The target is a DUF4219 domain-containing protein from the grass family, Poaceae, and the sequence used may be a single domain of it. Its site is a helical surface bordered by loops, with both acidic and basic side chains. The binder is an antibody Fv.

Target sequence: MGCIKDIPTLKGDNYAEWKRKLDLAFILGEVDWVLITPCPIEPAELIKGENESDADWQKRQRDNAPLVMSYDIEQKKWSLANKKCLAVVKNTIEPTILGSIPECDAVSEYLERIKSQFTGSSKTYAT

Starting binder: VH: EVKLLESGGGLVKPGGSLKLSCTASGITFNPFIQSWVRQIPEKRLEWVASIRSRRSIYYPDSVAGRFTISRDNVRNILYLQMSSLRSEDTALYYCARGTQLHYWGQGTLVTVSS VL: DIVMTQAAFSNPVTLGTSASISCRSTKSLDDDDDDGDLYWYLQKPGQSPQLLIYQMGIPASGVPNRFSSSGSGTDFTLRISRVEAEDVGVYYCAQDDDSTYTFGGGTKLEIK

Computed backbone of the complex, before any changes:
């Protein structure tokens, strides 16, 4: 993962700069695609129908084989990229802020939780 | 809120079989790694099985050939089929989820005794 | 395979002081392209294990910053500053090697 040292520590006042540097690091590390690609879903297990002909069953098995192979490959790729991105994100957040962010399976969801803490807040002057 | 709940533990004689289940709520089961980890009370934790997919399943030598992990992605259920049980398999069996094992159930007790 | 070794008991500590828990592996955890896959778990009395610290010393959600991890290669240390009564329990280190896991024997934190 390139440029980890160039990512500033996320604090209360530098979200935009942190996010920009983080995104650049993901692009340079060739893992940015994981932010917009959902975790692959394992194909359903095939079960021969009670009245399914051998020919139809064999065709469904042949059609399914590439899906199973593609899933195994893409799931491992996705999981490794996601793990790396989560590690970079968490290692660049000030500890007090890090402790306030709920755990997530996907880095894209984790980043949305961080974003929500730094955007959409109303300021109150009177109190 | 994510919750994992194990069931199916009980008393079984050596050489017997038992099937454990773990259900998940508050999260889709979806293709993240699922694991079984066991513990004799107040003693060491021991990993006993992991599943990433039907084609990516892992066991330590201590249970290989005797235990089978599987899952039903539609119903969100993880299973552990245990056979040829031995007294040293007596433990509290936890369902755990994720590469870092960051979600754990409360465990189900398996006792293997004559 | 890798063996993870921990002393069964920590040195007893007074509340509010620091504790250290050591973990040693039989094989260096720095030898491949993956960053360190060392984890720390706490099991409080009567509870399931909970993740404290994962890879590169990153604390899990909700873990106070008084918990930290250091070390590399074969020797790792969990440090707890300002120990509190709720920190009582057994601390496990673990390593992950591509969906397989090895746990240390656990270290019971004792408070004087």
């Amino acid at each position: 993962m390139g440029c980890i040292k160039d990512i500033p520590t996320l604090k209360g006042d530098n979200y935009a700069e942190w996010k920009r540097k983080l995104d650049l690091a993901f692009i340079l590390g060739e893992v940015d695609w994981v932010l917009i690609t959902p975790c692959p879903i394992e194909p359903a297990e095939l079960i021969k129908g009670e009245n399914e002909s051998d020919a139809d069953w064999q065709k469904r098995q042949r059609d399914n084989a590439p899906l199973v192979m593609s899933y195994d490959i893409e799931q491992k790729k996705w999981s490794l990229a996601n793990k790396k991105c989560l590690a970079v994100v968490k290692n660049t957040i000030e500890p007090t802020i890090l402790g306030s962010i709920p755990e997530c399976d996907a880095v894209s969801e984790y980043l949305e939780r961080i974003k929500s803490q730094f955007t959409g807040s109303s300021k109150t002057y009177a109190t | 809120e994510v919750k994992l709940l194990e069931s199916g533990g009980g008393l079984v004689k050596p050489g017997g079989s038992l099937k454990l289940s773990c259900t998940a709520s508050g999260i889709t089961f979806n293709p993240f790694i699922q694991s079984w980890v066991r513990q004799i009370p107040e003693k060491r934790l021991e990993w006993v099985a992991s599943i990433r997919s039907r084609r990516s399943i892992y066991y330590p030598d201590s249970v290989a050939g005797r235990f089978t992990i599987s899952r039903d992605n539609v119903r969100n259920i993880l299973y552990l089929q245990m056979s040829s049980l031995r007294s040293e398999d007596t433990a509290l069996y936890y369902c755990a989820r994720g590469t870092q094992l960051h979600y754990w159930g409360q465990g189900t007790l398996v006792t293997v005794s004559s | 395979d890798i063996v993870m070794t921990q002393a069964a008991f920590s040195n007893p500590v007074t509340l509010g002081t620091s504790a250290s828990i050591s973990c040693r592996s039989t094989k260096s955890l720095d030898d491949d392209d993956d960053d360190g896959d060392l984890y720390w778990y706490l099991q409080k009395p009567g509870q399931s294990p909970q993740l404290l610290i994962y890879q590169m010393g990153i604390p899990a959600s909700g873990v106070p910053n008084r918990f930290s991890s250091s070390g590399s290669g074969t020797d790792f240390t969990l440090r707890i500053s300002r120990v509190e009564a709720e920190d009582v329990g057994v601390y496990y280190c673990a390593q992950d090697d591509d969906s397989t896991y090895t746990f240390g024997g656990g270290t019971k934190l004792e408070i004087k």

All structures and outcomes here are computed, not measured. Binder residues are labelled heavy or light and numbered sequentially along each chain, rather than by an antibody convention; residues without a chain label belong to the target. Each trial is compared with the parent, the best design so far.

## Trial 1: CDR-H1 and CDR-L2

Do heavy Asn30 to Ser and light Pro59 to Arg help, hurt or leave binding unchanged?

Result: They help predicted binding, and the variant becomes the parent. Heavy Asn30 only grazes Ile41, and serine makes no steady contact. Light Pro59 rests against Leu98, whereas arginine just brushes Pro95 and Leu98. Heavy His102 gains contact with Glu103, but heavy-chain polar links to Glu42, Asp72 and Gln75 are lost. These contacts do not explain the gain.

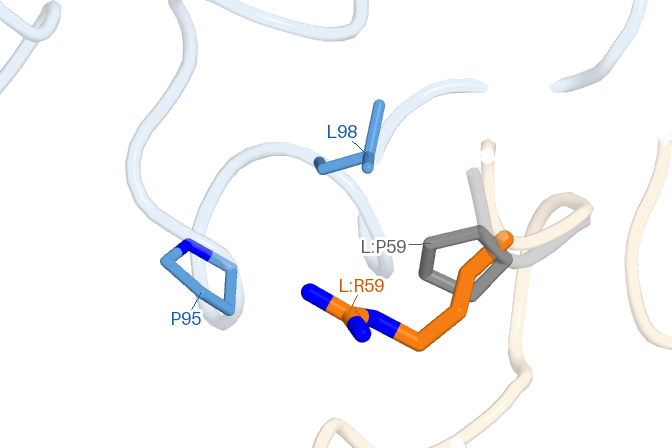
Light Pro59 to Arg near target Pro95 and Leu98, with the old side chain gray, the new one orange and target residues blue. Here and below, any dashes link polar atoms that lie close in one sampled model; the text counts only contacts that most of the models share.

## Trial 2: CDR-H3

Do heavy Gly98 to Asn and heavy Thr99 to Asp affect how the antibody binds?

Result: They seem to: predicted binding improves, and both are carried forward. Heavy Thr99 has no steady partner, but aspartate hydrogen-bonds to Gln75 and Ser79, both able to donate to a carboxylate. Heavy Gly98 skims Asp105, while asparagine makes no lasting contact. The pose also shifts, bringing heavy Pro31 against Tyr71 and heavy Arg52 against Lys76, so this trial cannot credit either substitution alone.

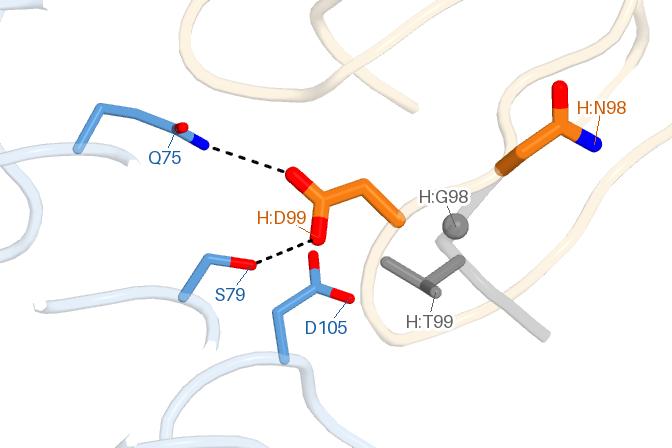
Heavy Gly98 to Asn and Thr99 to Asp, with target Gln75, Ser79 and Asp105.

## Trial 3: CDR-H2 and CDR-H3

Could heavy Arg52 to Gln and heavy Leu101 to Val cost the binder some grip?

Result: No, the predicted grip stays about the same, and the parent is kept. Glutamine preserves heavy Arg52's hydrogen bond and packing with Gln75, though it no longer touches Lys76. Valine keeps heavy Leu101's contact with Glu103 but gives up Cys104. Both positions appear to tolerate shorter side chains that retain part of the original role.

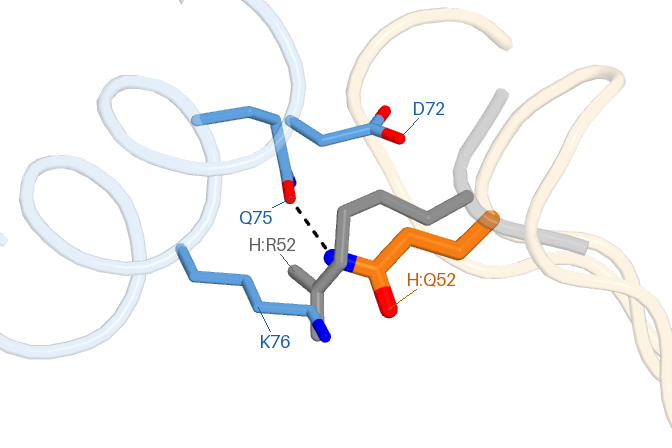
Heavy Arg52 to Gln, with target Asp72, Gln75 and Lys76.

## Trial 4: CDR-L3

Does the variant with light Asp98 to Gly and light Ser99 to Asp weaken or strengthen the association?

Result: It does neither appreciably in the model, so the parent stays. Light Asp98's salt bridge to Lys76 disappears, but the new light Asp99 forms one where serine had no partner. The lysine can probably be served by a carboxylate from either position.

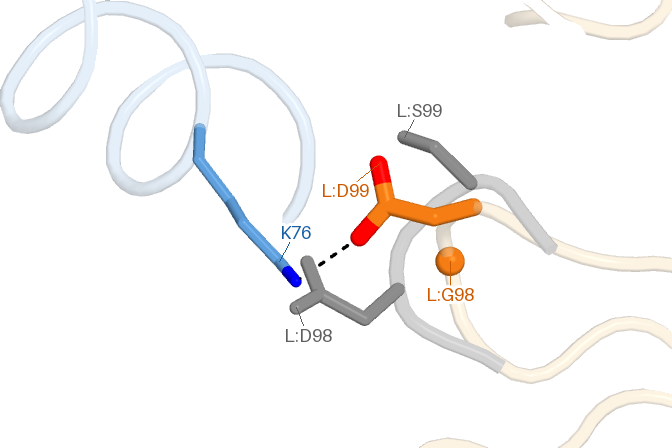
Light Asp98 to Gly and Ser99 to Asp beside target Lys76.

## Trial 5: CDR-H3 and CDR-L1

True or false: heavy Asp99 to Glu with light Asp37 to Asn makes a weaker binder?

Result: True, it is predicted to be weaker, and both are dropped. Glutamate, one carbon longer, abandons heavy Asp99's hydrogen bonds to Gln75 and Ser79 and pairs with Lys83. Meanwhile, neutralizing light Asp37 removes its own salt bridge to Lys83. The lysine merely changes partners while the hydrogen bonds go unreplaced, a plausible source of the loss.

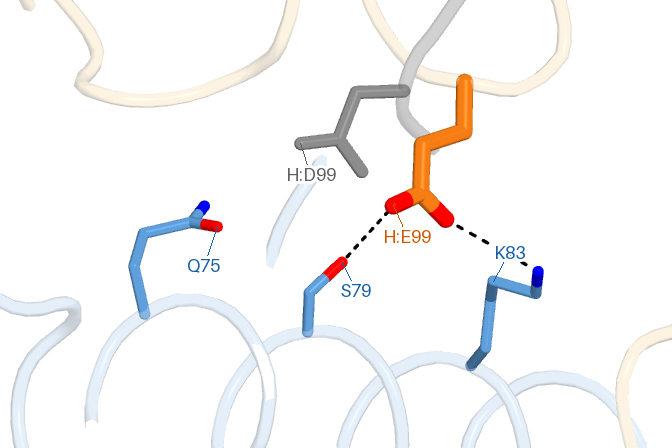
Heavy Asp99 to Glu, with target Gln75, Ser79 and Lys83.

## Trial 6: CDR-H3 and CDR-L1

How would you rate heavy Asp99 to Gln with light Asp32 to Glu: helpful, harmful or neutral?

Result: Harmful to predicted binding, so the parent stands. Glutamine also loses the bonds to Gln75 and Ser79 and only grazes Lys83. Light residue 32 has no steady contact in either form. Together with the previous trial, this suggests that aspartate's short reach suits heavy position 99, although neither trial changes it alone.

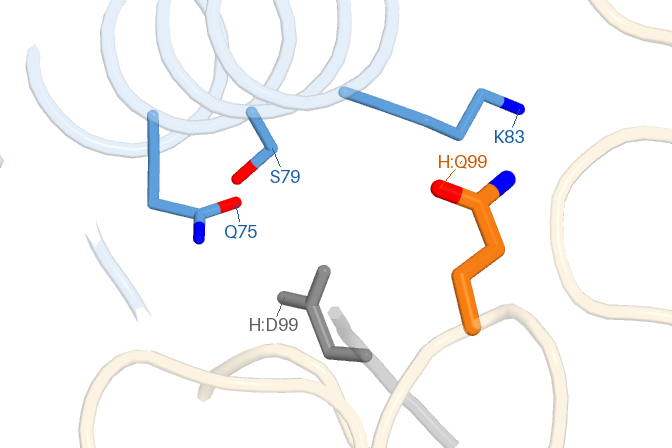
Heavy Asp99 to Gln, with target Gln75, Ser79 and Lys83.

## Trial 7: CDR-H2 and CDR-H3

Is binding affected by heavy Arg52 to Lys with heavy Leu101 to Asn?

Result: It does not appear to be in the prediction, and the parent is retained. Lysine still lies against Gln75 but loses heavy Arg52's hydrogen bond there and its contact with Lys76. Asparagine trades heavy Leu101's packing on Glu103 and Cys104 for hydrogen bonds to Asp105 and the Cys104 backbone. This target loop seems to accept a polar neighbor as well as a nonpolar one, though gains and losses may be cancelling.

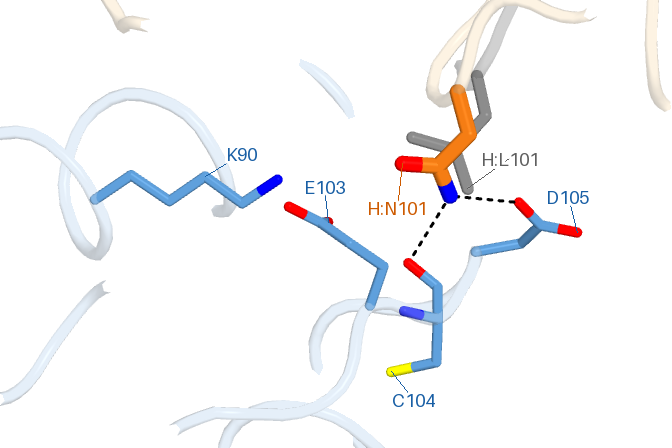
Heavy Leu101 to Asn, with target Lys90, Glu103, Cys104 and Asp105.

## Trial 8: CDR-H3

Could heavy Asn98 to Gly loosen the binder's hold?

Result: Yes, the predicted hold loosens greatly, and asparagine stays. Neither residue touches the target steadily, yet the pose shifts. Heavy Arg52 loses its hydrogen bond to Gln75 and its contact with Lys76, and heavy Ser56 loses its bond to Asp72. This lone reversal shows that heavy Asn98 matters in this parent, perhaps because it restrains a loop that glycine leaves too flexible.

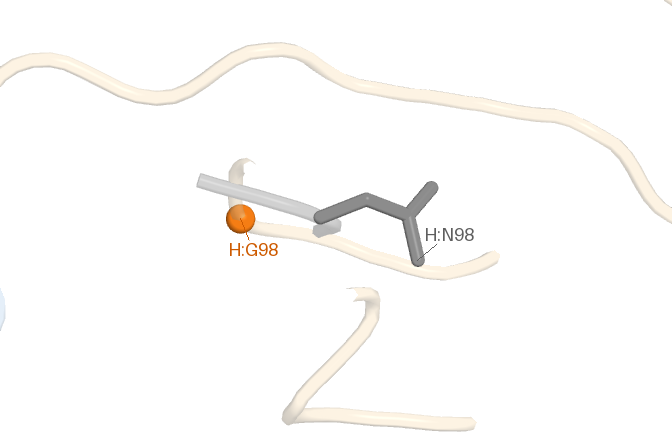
Heavy Asn98 to Gly, with the old binder laid onto the new pose and no target residue close enough to draw.

## Trial 9: CDR-H2

Do heavy Ser53 to Gln and heavy Arg54 to Ile weaken or strengthen the association?

Result: They weaken it sharply in the model and are discarded. Glutamine gains hydrogen bonds to Tyr71 and the backbone of Pro40 and Glu42, but lacks heavy Ser53's bond to Asp72. Isoleucine lies against Glu42 and Ala44, yet cannot reproduce heavy Arg54's salt bridge to Glu42 or its bond to the Pro43 backbone. The pose shifts, and heavy Pro31 loses its links to Tyr71 and Gln75. Removing a positive charge beside this acidic loop probably contributes.

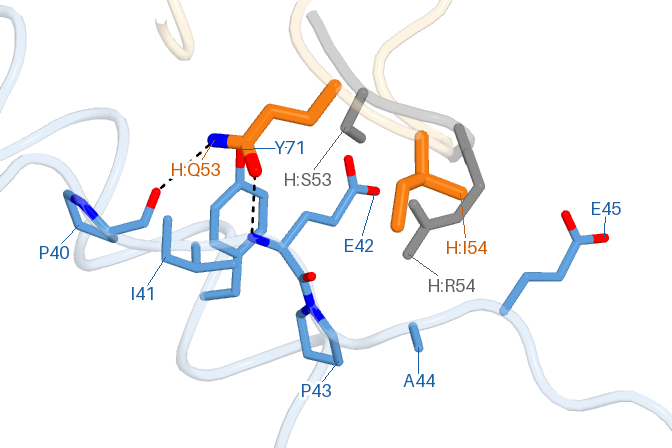
Heavy Ser53 to Gln and Arg54 to Ile near target Pro40 through Glu45 and Tyr71, with the old binder laid onto the new pose.

## Trial 10: CDR-H3 and CDR-L1

True or false: heavy Arg97 to Lys with light Asp35 to Asn weakens binding?

Result: True, predicted binding is weaker, and the parent remains. Lysine keeps heavy Arg97's salt bridge to Asp105, and light residue 35 loses only a glancing touch on Leu80. Heavy Asp99 lets go of Ser79 and heavy Leu101 of Glu103, but the contacts offer no clear cause. Conserving the charge pair does not guarantee the same outcome.

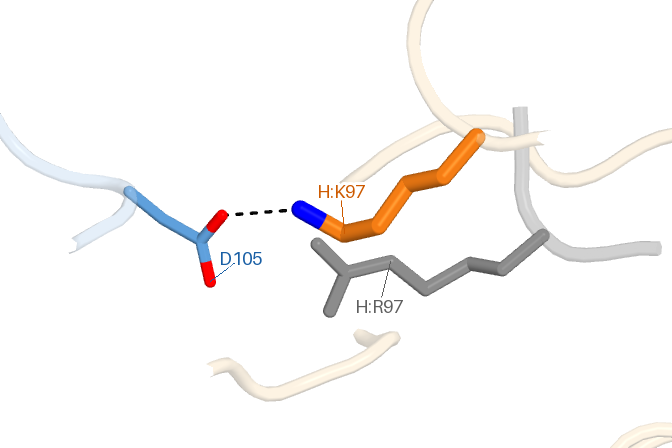
Heavy Arg97 to Lys beside target Asp105.

## Trial 11: CDR-H1 and the light framework

Are heavy Ile33 to Leu and light Tyr54 to Arg helpful, harmful or neutral?

Result: Very harmful to predicted binding, so neither is kept. Light Tyr54 hydrogen-bonds to Lys90. Arginine gains a salt bridge to Glu103 but puts its positive charge next to that lysine. The pose shifts, and heavy Arg52 loses its bond to Gln75. Repulsion is a plausible cause, though heavy residue 33, which has no steady target contact in either form, could act indirectly.

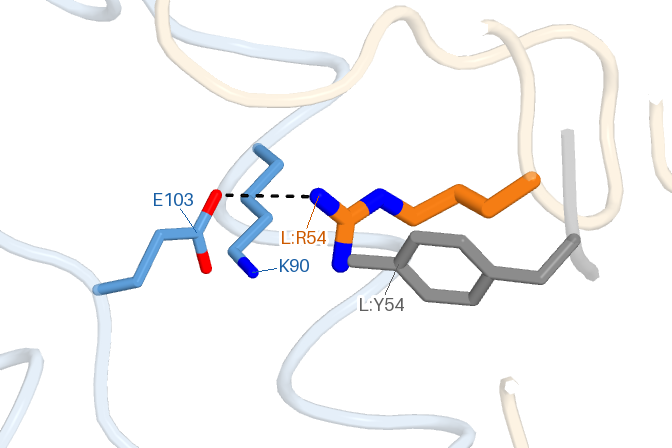
Light Tyr54 to Arg, with target Lys90 and Glu103.

## Trial 12: CDR-H2

Do heavy Ser53 to Leu and heavy Arg55 to Trp change how the antibody binds?

Result: They seem to: predicted binding weakens, and the parent is unchanged. Leucine sits against Tyr71 and Asp72 but has no hydroxyl to replace heavy Ser53's hydrogen bond to Asp72. Tryptophan rests on Val68, as heavy Arg55 does, gaining no new partner. Heavy Arg54 also loses its backbone bond to Glu42. Nonpolar bulk appears a poor trade for these polar links.

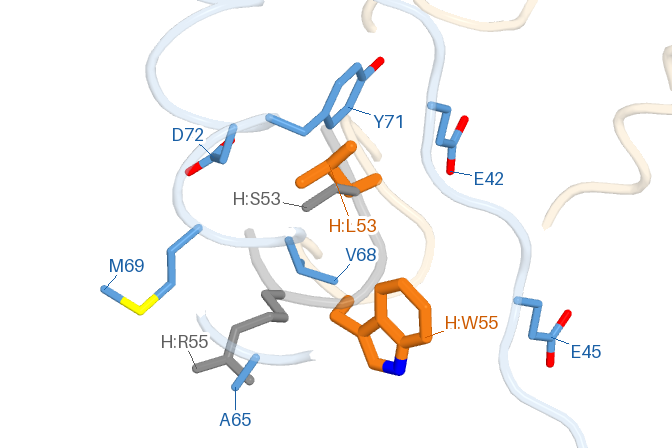
Heavy Ser53 to Leu and Arg55 to Trp, with target residues including Glu42, Val68, Tyr71 and Asp72.

## Trial 13: CDR-H2 and CDR-L2

Might heavy Ser53 to Lys and light Gln55 to Tyr cost the binder some grip?

Result: Yes, the predicted grip is far poorer, and the variant is set aside. In the parent, heavy Ser53 fits against Glu42 and Tyr71 while bonding to Asp72, and light Gln55 touches Lys83 and bonds to its backbone. The variant cannot be placed reliably on the target, so its contacts are unknown. Crowding by either larger side chain is only a possibility.

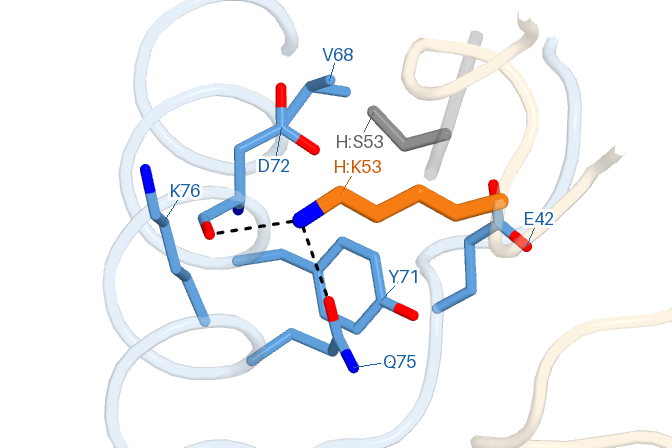
Heavy Ser53 to Lys, with target residues including Glu42, Tyr71 and Asp72.

## Trial 14: CDR-L2

Does the variant with light Arg59 to Tyr and light Ala60 to Ser associate more weakly or more strongly?

Result: More strongly, by prediction, and it becomes the parent. Neither position makes steady target contact before or after. Heavy Arg54 gains packing on Glu42 and heavy Leu101 on Asp105, while heavy Pro31 loses Tyr71 and heavy Asp99 loses Ser79. Any effect seems indirect, and the contacts leave it unexplained.

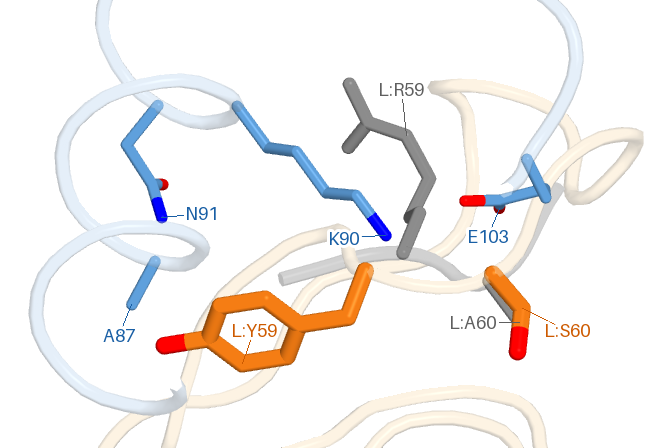
Light Arg59 to Tyr and Ala60 to Ser near target Ala87, Lys90, Asn91 and Glu103, with the old binder laid onto the new pose.

## Trial 15: CDR-H1

True or false: heavy Pro31 to Gly makes a weaker binder?

Result: False, it is predicted to be stronger, and glycine is carried forward. Proline leans on Cys39 and makes a backbone hydrogen bond to Gln75. Glycine keeps that bond and adds one to Tyr71, while heavy Phe32 takes up contact with Cys39. Removing proline's ring frees a backbone NH and allows more conformations, which may let the main chain fit the target better.

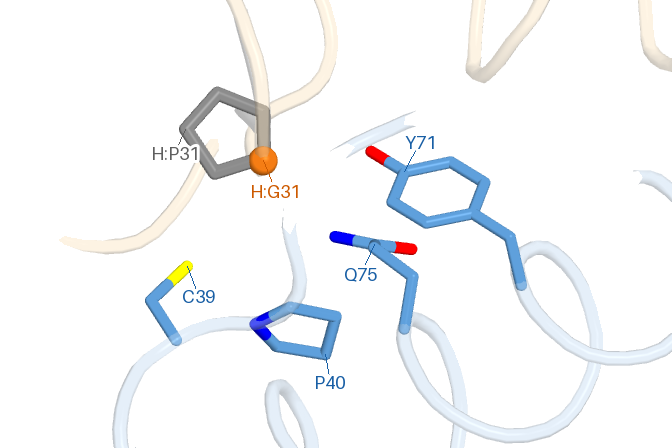
Heavy Pro31 to Gly, with target Cys39, Pro40, Tyr71 and Gln75.

## Trial 16: CDR-H2

Do heavy Ser53 to Asn and heavy Arg54 to His help, hurt or make no difference?

Result: They hurt predicted binding and are not adopted. Asparagine preserves heavy Ser53's contacts, including the bond to Asp72. Histidine, shorter than arginine and mostly uncharged, retains only packing on Glu45. Gone are heavy Arg54's salt bridge to Glu42 and its hydrogen bonds to Asn64 and the backbone of Pro43 and Ala44. Heavy Gly31 also loses its bond to Tyr71. The arginine is the likelier loss, though it is not tested alone.

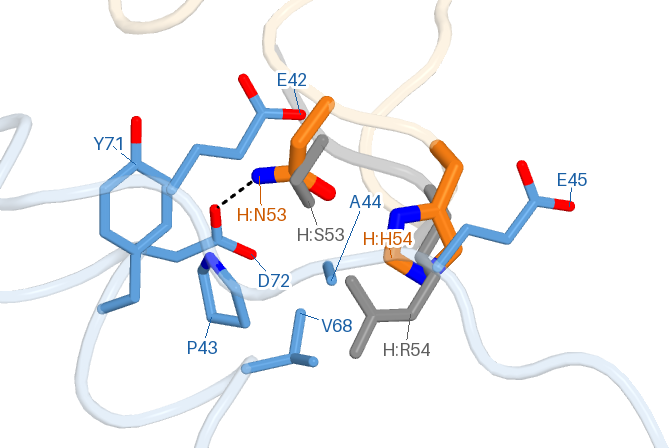
Heavy Ser53 to Asn and Arg54 to His, with target residues including Glu42, Pro43, Ala44, Glu45 and Asp72.

## What the predictions favor

The best design comes from trial 15. It carries heavy Ser30, Gly31, Asn98 and Asp99 with light Tyr59 and Ser60. Its interface is modelled with confidence, and it is predicted to bind far better than the start.

Final binder: VH: EVKLLESGGGLVKPGGSLKLSCTASGITFSGFIQSWVRQIPEKRLEWVASIRSRRSIYYPDSVAGRFTISRDNVRNILYLQMSSLRSEDTALYYCARNDQLHYWGQGTLVTVSS VL: DIVMTQAAFSNPVTLGTSASISCRSTKSLDDDDDDGDLYWYLQKPGQSPQLLIYQMGIYSSGVPNRFSSSGSGTDFTLRISRVEAEDVGVYYCAQDDDSTYTFGGGTKLEIK

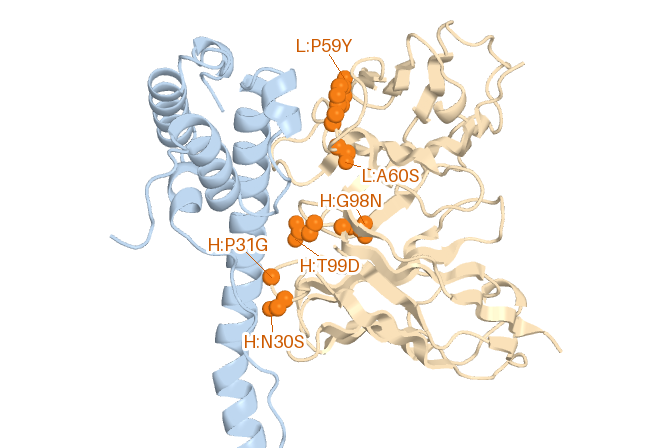
The final complex, with the target pale blue, the binder pale orange and side chains that differ from the start as orange spheres.

The predictions favor a largely polar interface led by the heavy chain. The acidic loop around Glu42 suits a long, positive hydrogen-bond donor at heavy 54, supported by framework residues heavy Arg71 and Asn73. Along the helix, the favored arrangement has glycine at heavy 31 bonding to Tyr71 and Gln75, a small polar serine at heavy 53 for Asp72, and a short aspartate at heavy 99 for Gln75 and Ser79. Heavy Asn98 matters without steadily touching the target.

Complementary charges complete the modelled site: heavy Arg97 meets Asp105, while light Asp98, Asp37 and Asp34 meet Lys76, Lys83 and Lys84. Heavy 52 and 101 tolerate some variety, and the acid facing Lys76 can move by one position.

The clearest thing to avoid is glycine at heavy 98. On the less certain evidence of paired substitutions, the predictions also disfavor larger side chains at heavy 53 or 99, replacing heavy Arg54 or Arg97, and placing a positive charge beside Lys90.